# Refining a nanobody against a DUF4325 domain-containing protein

The target is a bacterial DUF4325 domain-containing protein.

Target sequence: MRIELKKFGNNLSSRPAGKEAYLSARAYILPKDKNEKVEIDFTGVDVLTPSWADEFLTPIKKEFGDNLVLLPSNNVTIKSTLEFLEEIK

Starting nanobody, numbered sequentially along the chain: EVQLVESGGGLVQAGGSLRLFCAASGFTSPIIVMAWLRQAPGKRREWVAMITIDGLALYADSVKDRFTISRDNAKNTVSLQMNSLKPEDTAIYFCAALSLDGVPNGRLRWHWGQGTQVTVSS

Predicted starting complex, target first:
């Protein structure tokens, strides 16, 4: 399963928007089998903040563990946000 | 050796203002992002604001419109102007910098300061 985050917008910055995106993904996108791999594709995303990512990625990581795969990005806000989430766990 | 030193913390009454400063030294690669985080007693550390080398400033929802981050790329300094302070803003505020420095393989990593206390009384 690959999730293209650009489907939620190209500026992913607020907690409420991140939470709504997670609830939508849980209802319509995420596999029910937690052993299935979930790949996150950051292509087309211009801004990702720790606030949005903590509402969307953190619960998916809790549910899927090592089956959550974050695809690489050269975008500075994405790289900085993902490193923040690793540091503050 | 890379270092980040925060200053400007203190005691202020609710509704007041405070300006934090952070000086980064010892970096030999560009600092791609500078940021502020905070940690209140008994809580985990939270992101407050960040500013990229190109000047893009981003804020946590709880501080948006009250706090302003700015940086001086020539001096490798970052500041946080905090207006309309509330008791819930009470925390240790940490400066952070994202750079290749401090790792042999050239991987980007956050470097942290020791923090400065901000206390907002009612």
């Amino acid at each position: 399963m690959r999730i293209e985050l650009k489907k939620f917008g190209n500026n992913l910055s607020s907690r409420p928007a991140g939470k709504e995106a997670y609830l939508s993904a849980r209802a319509y996108i995420l596999p029910k089998d937690k052993n299935e791999k979930v790949e996150i594709d950051f292509t087309g995303v211009d801004v990702l903040t720790p606030s949005w990512a903590d509402e969307f990625l953190t619960p998916i990581k809790k549910e899927f563990g090592d089956n959550l795969v974050l695809l690489p990005s050269n975008n500075v806000t994405i790289k900085s946000t993902l490193e923040f989430l690793e540091e503050i766990k | 050796e890379v270092q980040l030193v925060e200053s400007g913390g203190g005691l202020v009454q609710a509704g007041g203002s405070l300006r934090l400063f952070c000086a980064a030294s010892g970096f030999t690669s560009p600092i791609i992002v500078m940021a502020w985080l905070r940690q209140a007693p008994g809580k985990r550390r939270e992101w407050v604001a960040m500013i990229t080398i190109d000047g893009l400033a981003l804020y946590a929802d709880s501080v948006k419109d009250r706090f302003t981050i700015s940086r001086d790329n020539a001096k490798n300094t970052v500041s946080l102007q905090m207006n309309s302070l509330k008791p819930e803003d009470t925390a240790i505020y940490f400066c952070a910098a994202l750079s290749l420095d401090g790792v042999p393989n050239g991987r980007l990593r956050w470097h942290w300061g020791q923090g400065t206390q901000v206390t907002v009384s009612s």

All structures and binding outcomes here come from computed predictions rather than measurements.

Round 1. The starting nanobody is the first template, the best design so far, and receives M50H/W110E. Its Met50, in CDR2, rests against target Pro50, while Trp110, in CDR3, contacts target Ser80, Glu83, Phe84 and Glu87 and hydrogen-bonds to the Ser80 backbone. Relative to the template, the pair is likely to be very detrimental to binding. The variant cannot be placed reliably on the target. A carboxylate near target Glu83 and Glu87 may be repelled, though either substitution could be responsible.

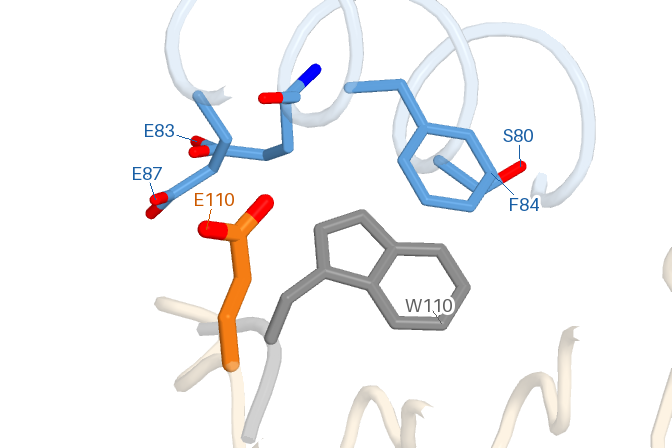
W110E beside target Ser80, Glu83, Phe84 and Glu87, with the variant laid onto the earlier pose, the old side chain gray, the new one orange and target residues blue. Throughout, dashed lines are the polar contacts of just the one model drawn; the discussion ignores those that don't recur across predictions.

Round 2. A35V/L58I alters Ala35 in CDR1, which has no consistent target contact, and Leu58 in CDR2, which lies against target Val47, Thr49 and Thr77. The variant is thought to be much less able to bind. No dependable binding mode emerges. Both new side chains branch close to the backbone and may fit poorly, but their effects cannot be separated.

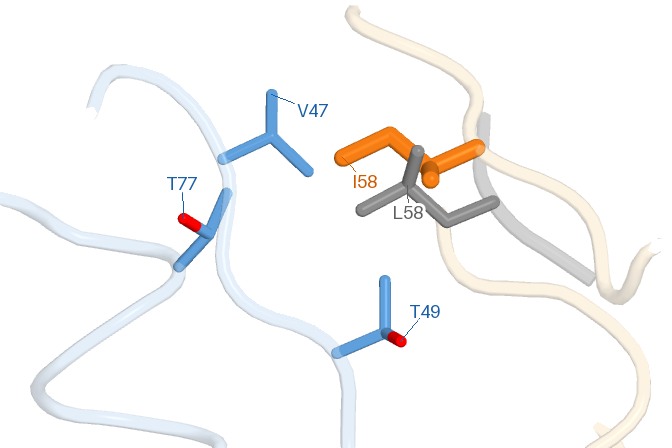
L58I with target Val47, Thr49 and Thr77.

Round 3. L58N changes only the leucine that meets target Val47, Thr49 and Thr77. The substitution is predicted to weaken binding greatly. The arrangement of the complex becomes uncertain. Asparagine is close to leucine in shape but polar, so it probably makes a poor partner for the methyl groups of this patch.

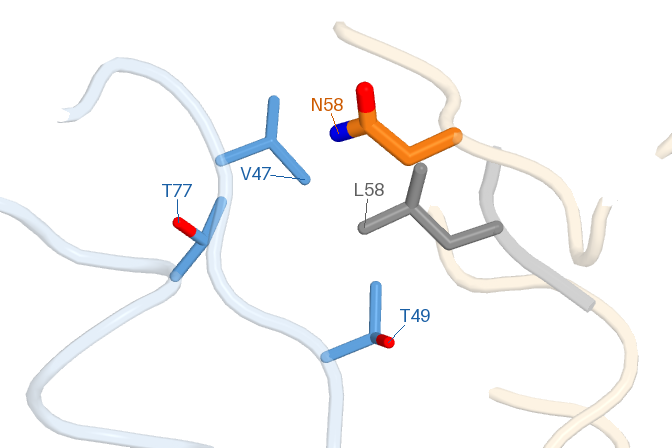
L58N with target Val47, Thr49 and Thr77.

Round 4. L56K/R107Y replaces Leu56 in CDR2, which grazes target Thr77, and Arg107 in CDR3, which forms a salt bridge with target Glu83. With both in place, modelled binding is far weaker than for the template. Lys56 only brushes target Asp46, Val47 and Thr77, and Tyr107 finds no lasting partner. Loss of the charge pair is a plausible cause, although the lysine may contribute.

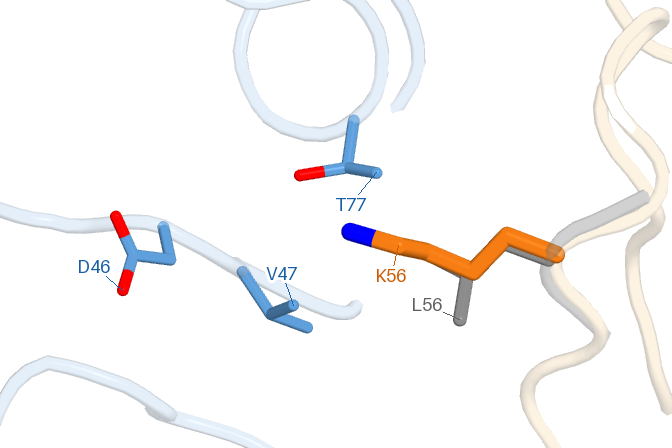
L56K with target Asp46, Val47 and Thr77.

Round 5. I32L/A35I changes two CDR1 residues: Ile32, which sits against target Val76, and Ala35, which makes no regular contact. The pair is likely to be detrimental to binding. Ile35 reaches target Phe84, but Leu32 scarcely meets target Val76, and binder Trp110 loses its hydrogen bond to the target Ser80 backbone. The added bulk may disturb the surrounding fit.

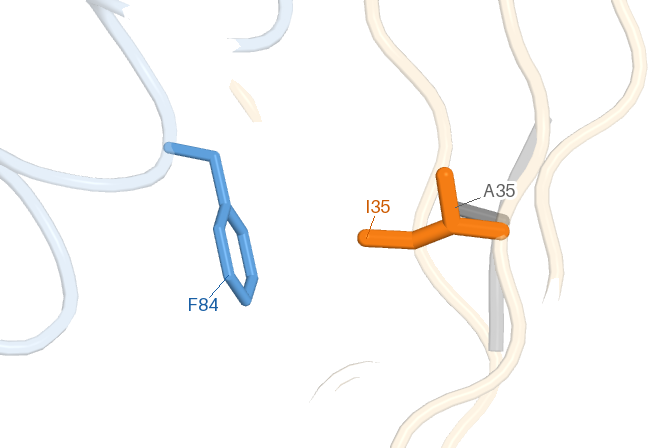
A35I, from the double variant, with target Phe84.

Round 6. L58H puts an imidazole ring in place of the CDR2 leucine that contacts target Val47, Thr49 and Thr77. This is expected to leave the nanobody far less able to bind. His58 keeps the contacts with Val47 and Thr77 but loses Thr49. A flat, polar ring presumably covers this surface less well than leucine does.

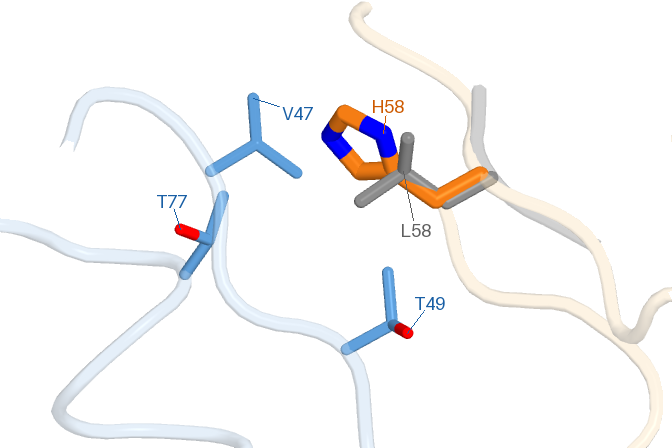
L58H with target Val47, Thr49 and Thr77.

Round 7. M50I/W110N replaces the methionine on target Pro50 and the tryptophan spanning target Ser80, Glu83, Phe84 and Glu87. The pair sharply weakens predicted binding. No trustworthy model of the complex results. Asparagine is probably too small to cover the helix as an aromatic ring does, though the isoleucine is not tested separately.

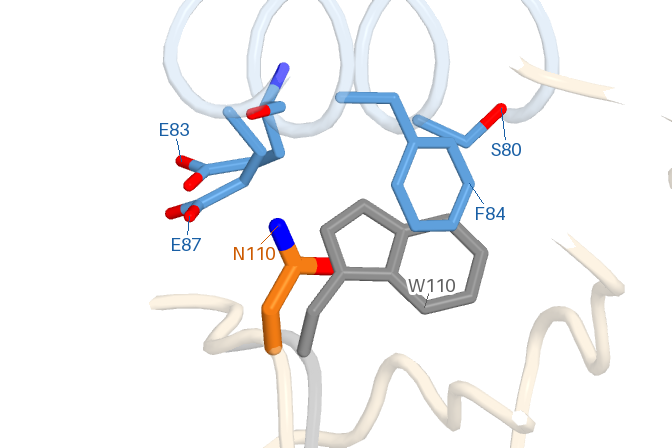
W110N with target Ser80, Glu83, Phe84 and Glu87.

Round 8. A35I alone enlarges the CDR1 alanine, which has no stable contact in the template. With it in place, computed binding is weaker. Ile35 again meets target Phe84, and binder Trp112 gains a hydrogen bond to target Glu87. These gains do not explain the outcome; one possibility is that the site has comfortable room only for a small side chain.

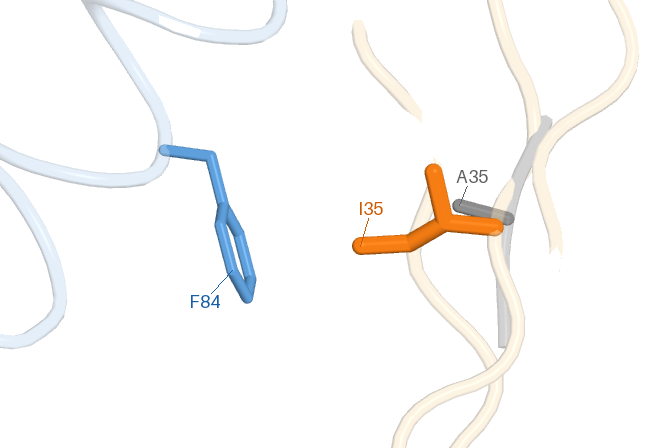
The single substitution A35I with target Phe84.

Round 9. P104R replaces a CDR3 proline that has no sustained contact with the target. The substitution is likely to benefit binding, and the variant becomes the template. Arg104 has no regular partner either, so contacts do not account for the gain. Altered loop flexibility, or added positive charge near an acidic target helix, might be involved.

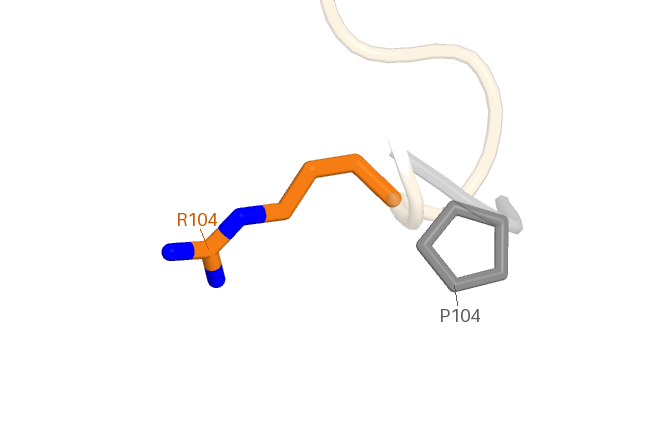
P104R, with the old binder laid onto the new pose and no target residue near enough to draw.

Round 10. L98S/L108H changes two CDR3 leucines: Leu98 rests on target Ser80, and Leu108 lightly touches target Lys79 and Glu83. The variant is thought to be less able to bind than the template. Ser98 only skims target Glu83, and His108 holds no contact. The salt bridge from binder Arg107 and the hydrogen bond from binder Trp110 also disappear, suggesting that one or both leucines help position the loop.

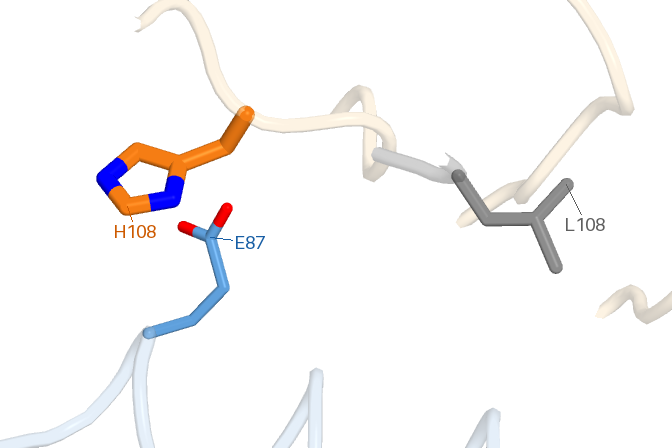
L108H near target Glu87, with the old binder laid onto the new pose.

Round 11. L56I/R107N alters the CDR2 leucine that grazes target Thr77 and the CDR3 arginine paired with target Glu83. Together they are predicted to weaken binding severely. Neither new residue engages the target consistently. As in round 4, the missing salt bridge is a likely reason, but both rounds also change binder position 56.

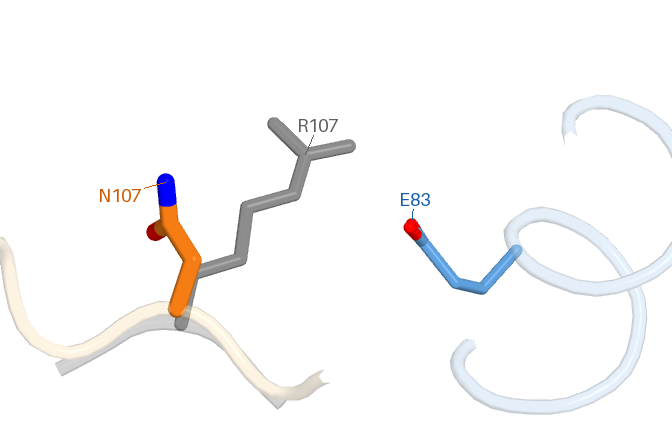
R107N with target Glu83.

Round 12. L98F/W110F replaces Leu98, on target Ser80, and Trp110, which hydrogen-bonds to that serine's backbone and covers the helix through target Glu87. With the pair in place, modelled binding is stronger, and both substitutions join P104R in the template. Phe98 contacts target Lys79, Ser80 and Glu83, while Phe110 contacts Ser80, Glu83 and Phe84 without the hydrogen bond. The two rings may share the helical surface more effectively, though neither can be credited alone.

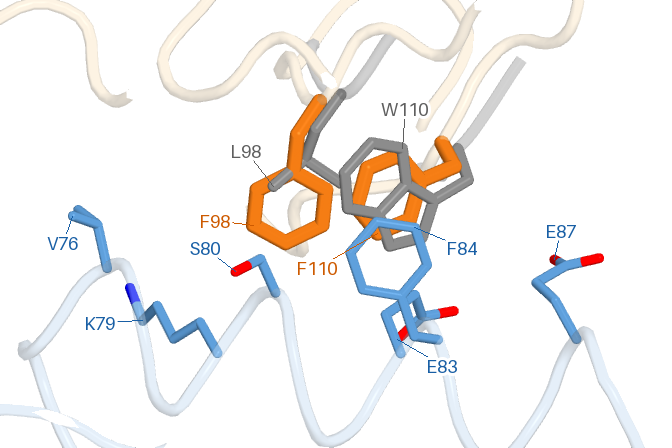
L98F/W110F with target Val76, Lys79, Ser80, Glu83, Phe84 and Glu87.

Round 13. I32E/F98Q puts polar residues in place of Ile32, on target Val76, and Phe98, on target Lys79, Ser80 and Glu83. The pair is likely to be beneficial for binding and is carried into the template. Glu32 hardly touches Val76, but Gln98 hydrogen-bonds to both the backbone and side chain of target Ser80. Nearby, the binder's Gly106 gains a backbone hydrogen bond to target Lys79, Arg107 settles against target Glu83, and Leu108 meets target Ser80. Binder Phe110 loses contact with that serine, and Trp112 leaves target Phe84. Glutamine's amide suits a serine hydroxyl and may reseat CDR3, although Glu32 could share in the gain.

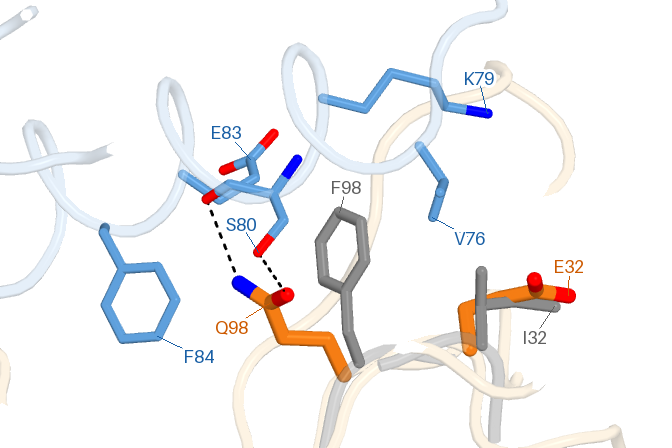
I32E/F98Q with target Val76, Lys79, Ser80, Glu83 and Phe84.

Round 14. T52S/F110Y takes a methyl group from CDR2 Thr52, which contacts target Val76, and adds a hydroxyl to Phe110, now against target Glu83, Phe84 and Glu87. The variant is expected to be far less able to bind. Its position on the target is unresolved. The cause could be lost packing on the valine, a poorly accommodated hydroxyl, or both.

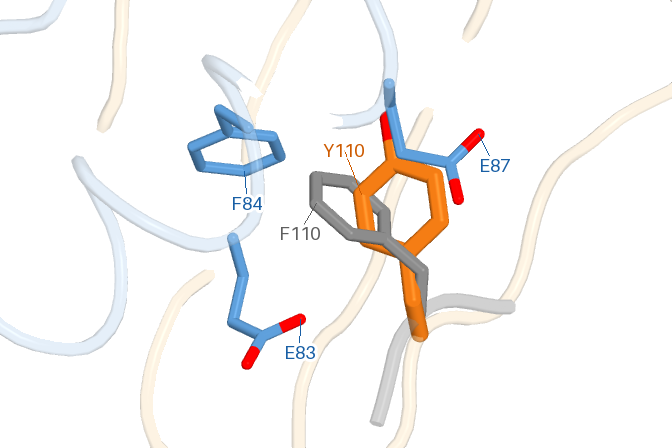
F110Y with target Glu83, Phe84 and Glu87.

Round 15. G106N adds a side chain to the CDR3 glycine whose backbone hydrogen-bonds to target Lys79. The substitution has essentially no effect on predicted binding, and the template keeps glycine. Asn106 makes only glancing contact with target Asn74 and Lys79. The hydrogen bond may therefore contribute little, or the new contacts may offset its loss.

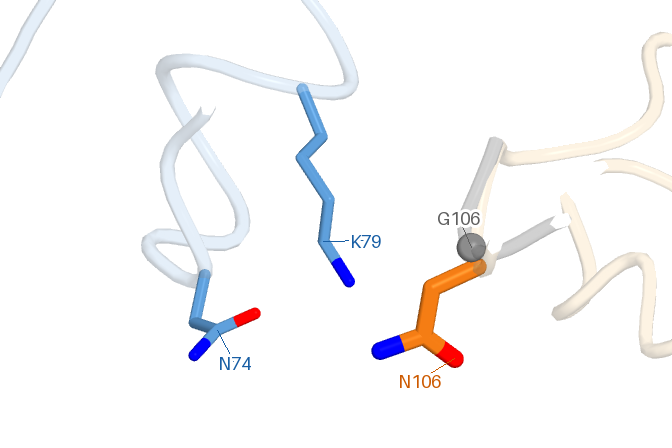
G106N with target Asn74 and Lys79.

Round 16. V33T exchanges a methyl for a hydroxyl on a CDR1 valine that just reaches target Val76 and Ser80. With it in place, computed binding is much weaker than for the template. Thr33 lies against Ser80 and hydrogen-bonds to it, but binder Met50 loses target Pro50 and Phe84, and binder Gly106 loses its bond to target Lys79. The new interaction may draw the nanobody away from more valuable packing.

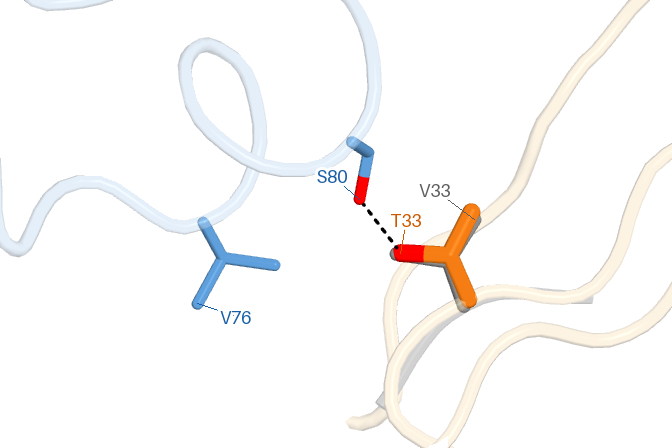
V33T with target Val76 and Ser80.

Round 17. L58V/Q98V shortens the leucine on target Val47, Thr49 and Thr77 and the glutamine bonded to target Ser80. Relative to the template, the pair is likely to be highly detrimental to binding. Val58 retains only Thr49, and Val98 merely brushes Ser80. Binder Glu32 and Met50 gain contacts with target Val76 and Thr77, respectively, while binder Gly106 loses its bond to target Lys79 and Phe110 parts from target Glu83. Valine seems too short at position 58 and cannot supply glutamine's hydrogen bonds at 98; either could dominate.

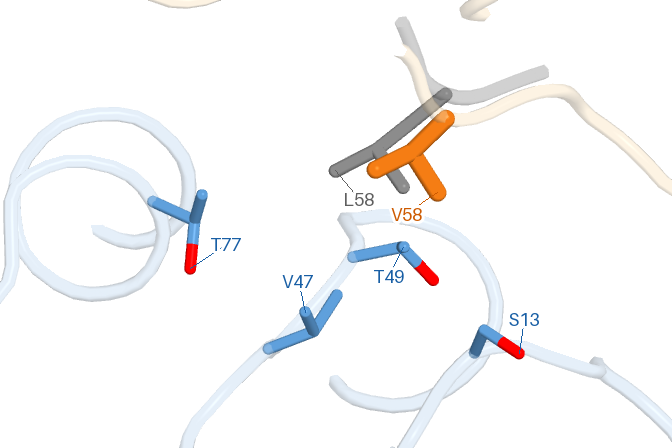
L58V with target Ser13, Val47, Thr49 and Thr77.

Round 18. G106L/F110W enlarges the glycine bonded to target Lys79 and restores tryptophan where Phe110 meets target Glu83, Phe84 and Glu87. The pair is thought to leave the nanobody much less able to bind. No convincing complex is obtained. Since tryptophan is accommodated in earlier templates and asparagine is tolerated at 106, the cause may be leucine in particular, or a rearranged CDR3 with no room for the larger ring.

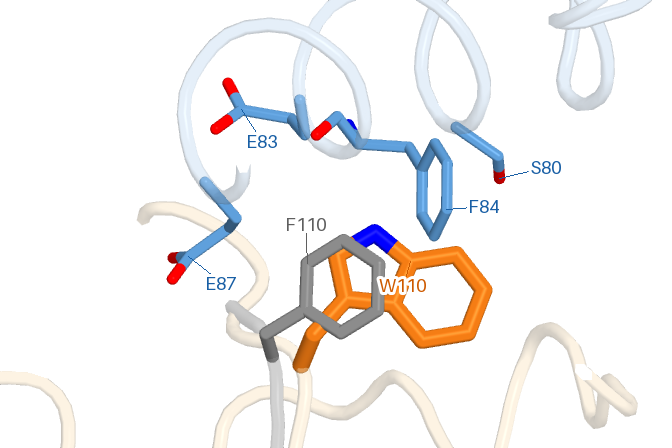
F110W with target Ser80, Glu83, Phe84 and Glu87.

The best design is the template from round 13. It differs from the starting nanobody by I32E/L98Q/P104R/W110F and is predicted to bind far better, with a confidently modelled interface.

Final sequence: EVQLVESGGGLVQAGGSLRLFCAASGFTSPIEVMAWLRQAPGKRREWVAMITIDGLALYADSVKDRFTISRDNAKNTVSLQMNSLKPEDTAIYFCAAQSLDGVRNGRLRFHWGQGTQVTVSS

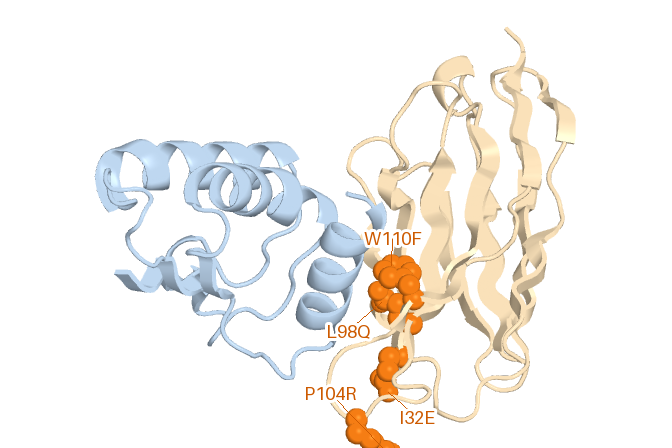
The final complex, with the target pale blue, the binder pale orange and side chains that differ from the start shown as orange spheres.

The predictions favor a binder that covers the target helix from Val76 to Ile88 and the neighboring patch from Val47 to Ser51. The clearest preference is for leucine at binder position 58, bridging target Val47, Thr49 and Thr77. Along the helix, the favored CDR3 combines a hydrogen-bonding glutamine at 98 for target Ser80, a positive arginine at 107 for Glu83, a nonpolar leucine at 108 for Lys79 and Ser80, and a phenyl ring at 110 for Glu83, Phe84 and Glu87. These CDR3 preferences rest on paired substitutions, whereas arginine at 104 is favored on its own, despite lacking a regular contact.

In the final model, binder Trp47 and Met50 provide nonpolar cover for target Pro50 and Phe84, with Ala35 and Leu37 also surrounding that phenylalanine. Binder Thr52 meets target Val76, while binder Asp61 and Trp112 hydrogen-bond to the target's Arg15 backbone and Glu87, respectively. The framework positions 37, 47, 61 and 112 remain untested.

The predictions disfavor polar residues at binder position 58, a bulky isoleucine at 35 and threonine at 33. They also disfavor the tested pairs that put a β-branched residue at 58, remove Arg107 or place a small polar or acidic residue at 110. An added contact does not by itself improve predicted binding: it must also suit the packing around it.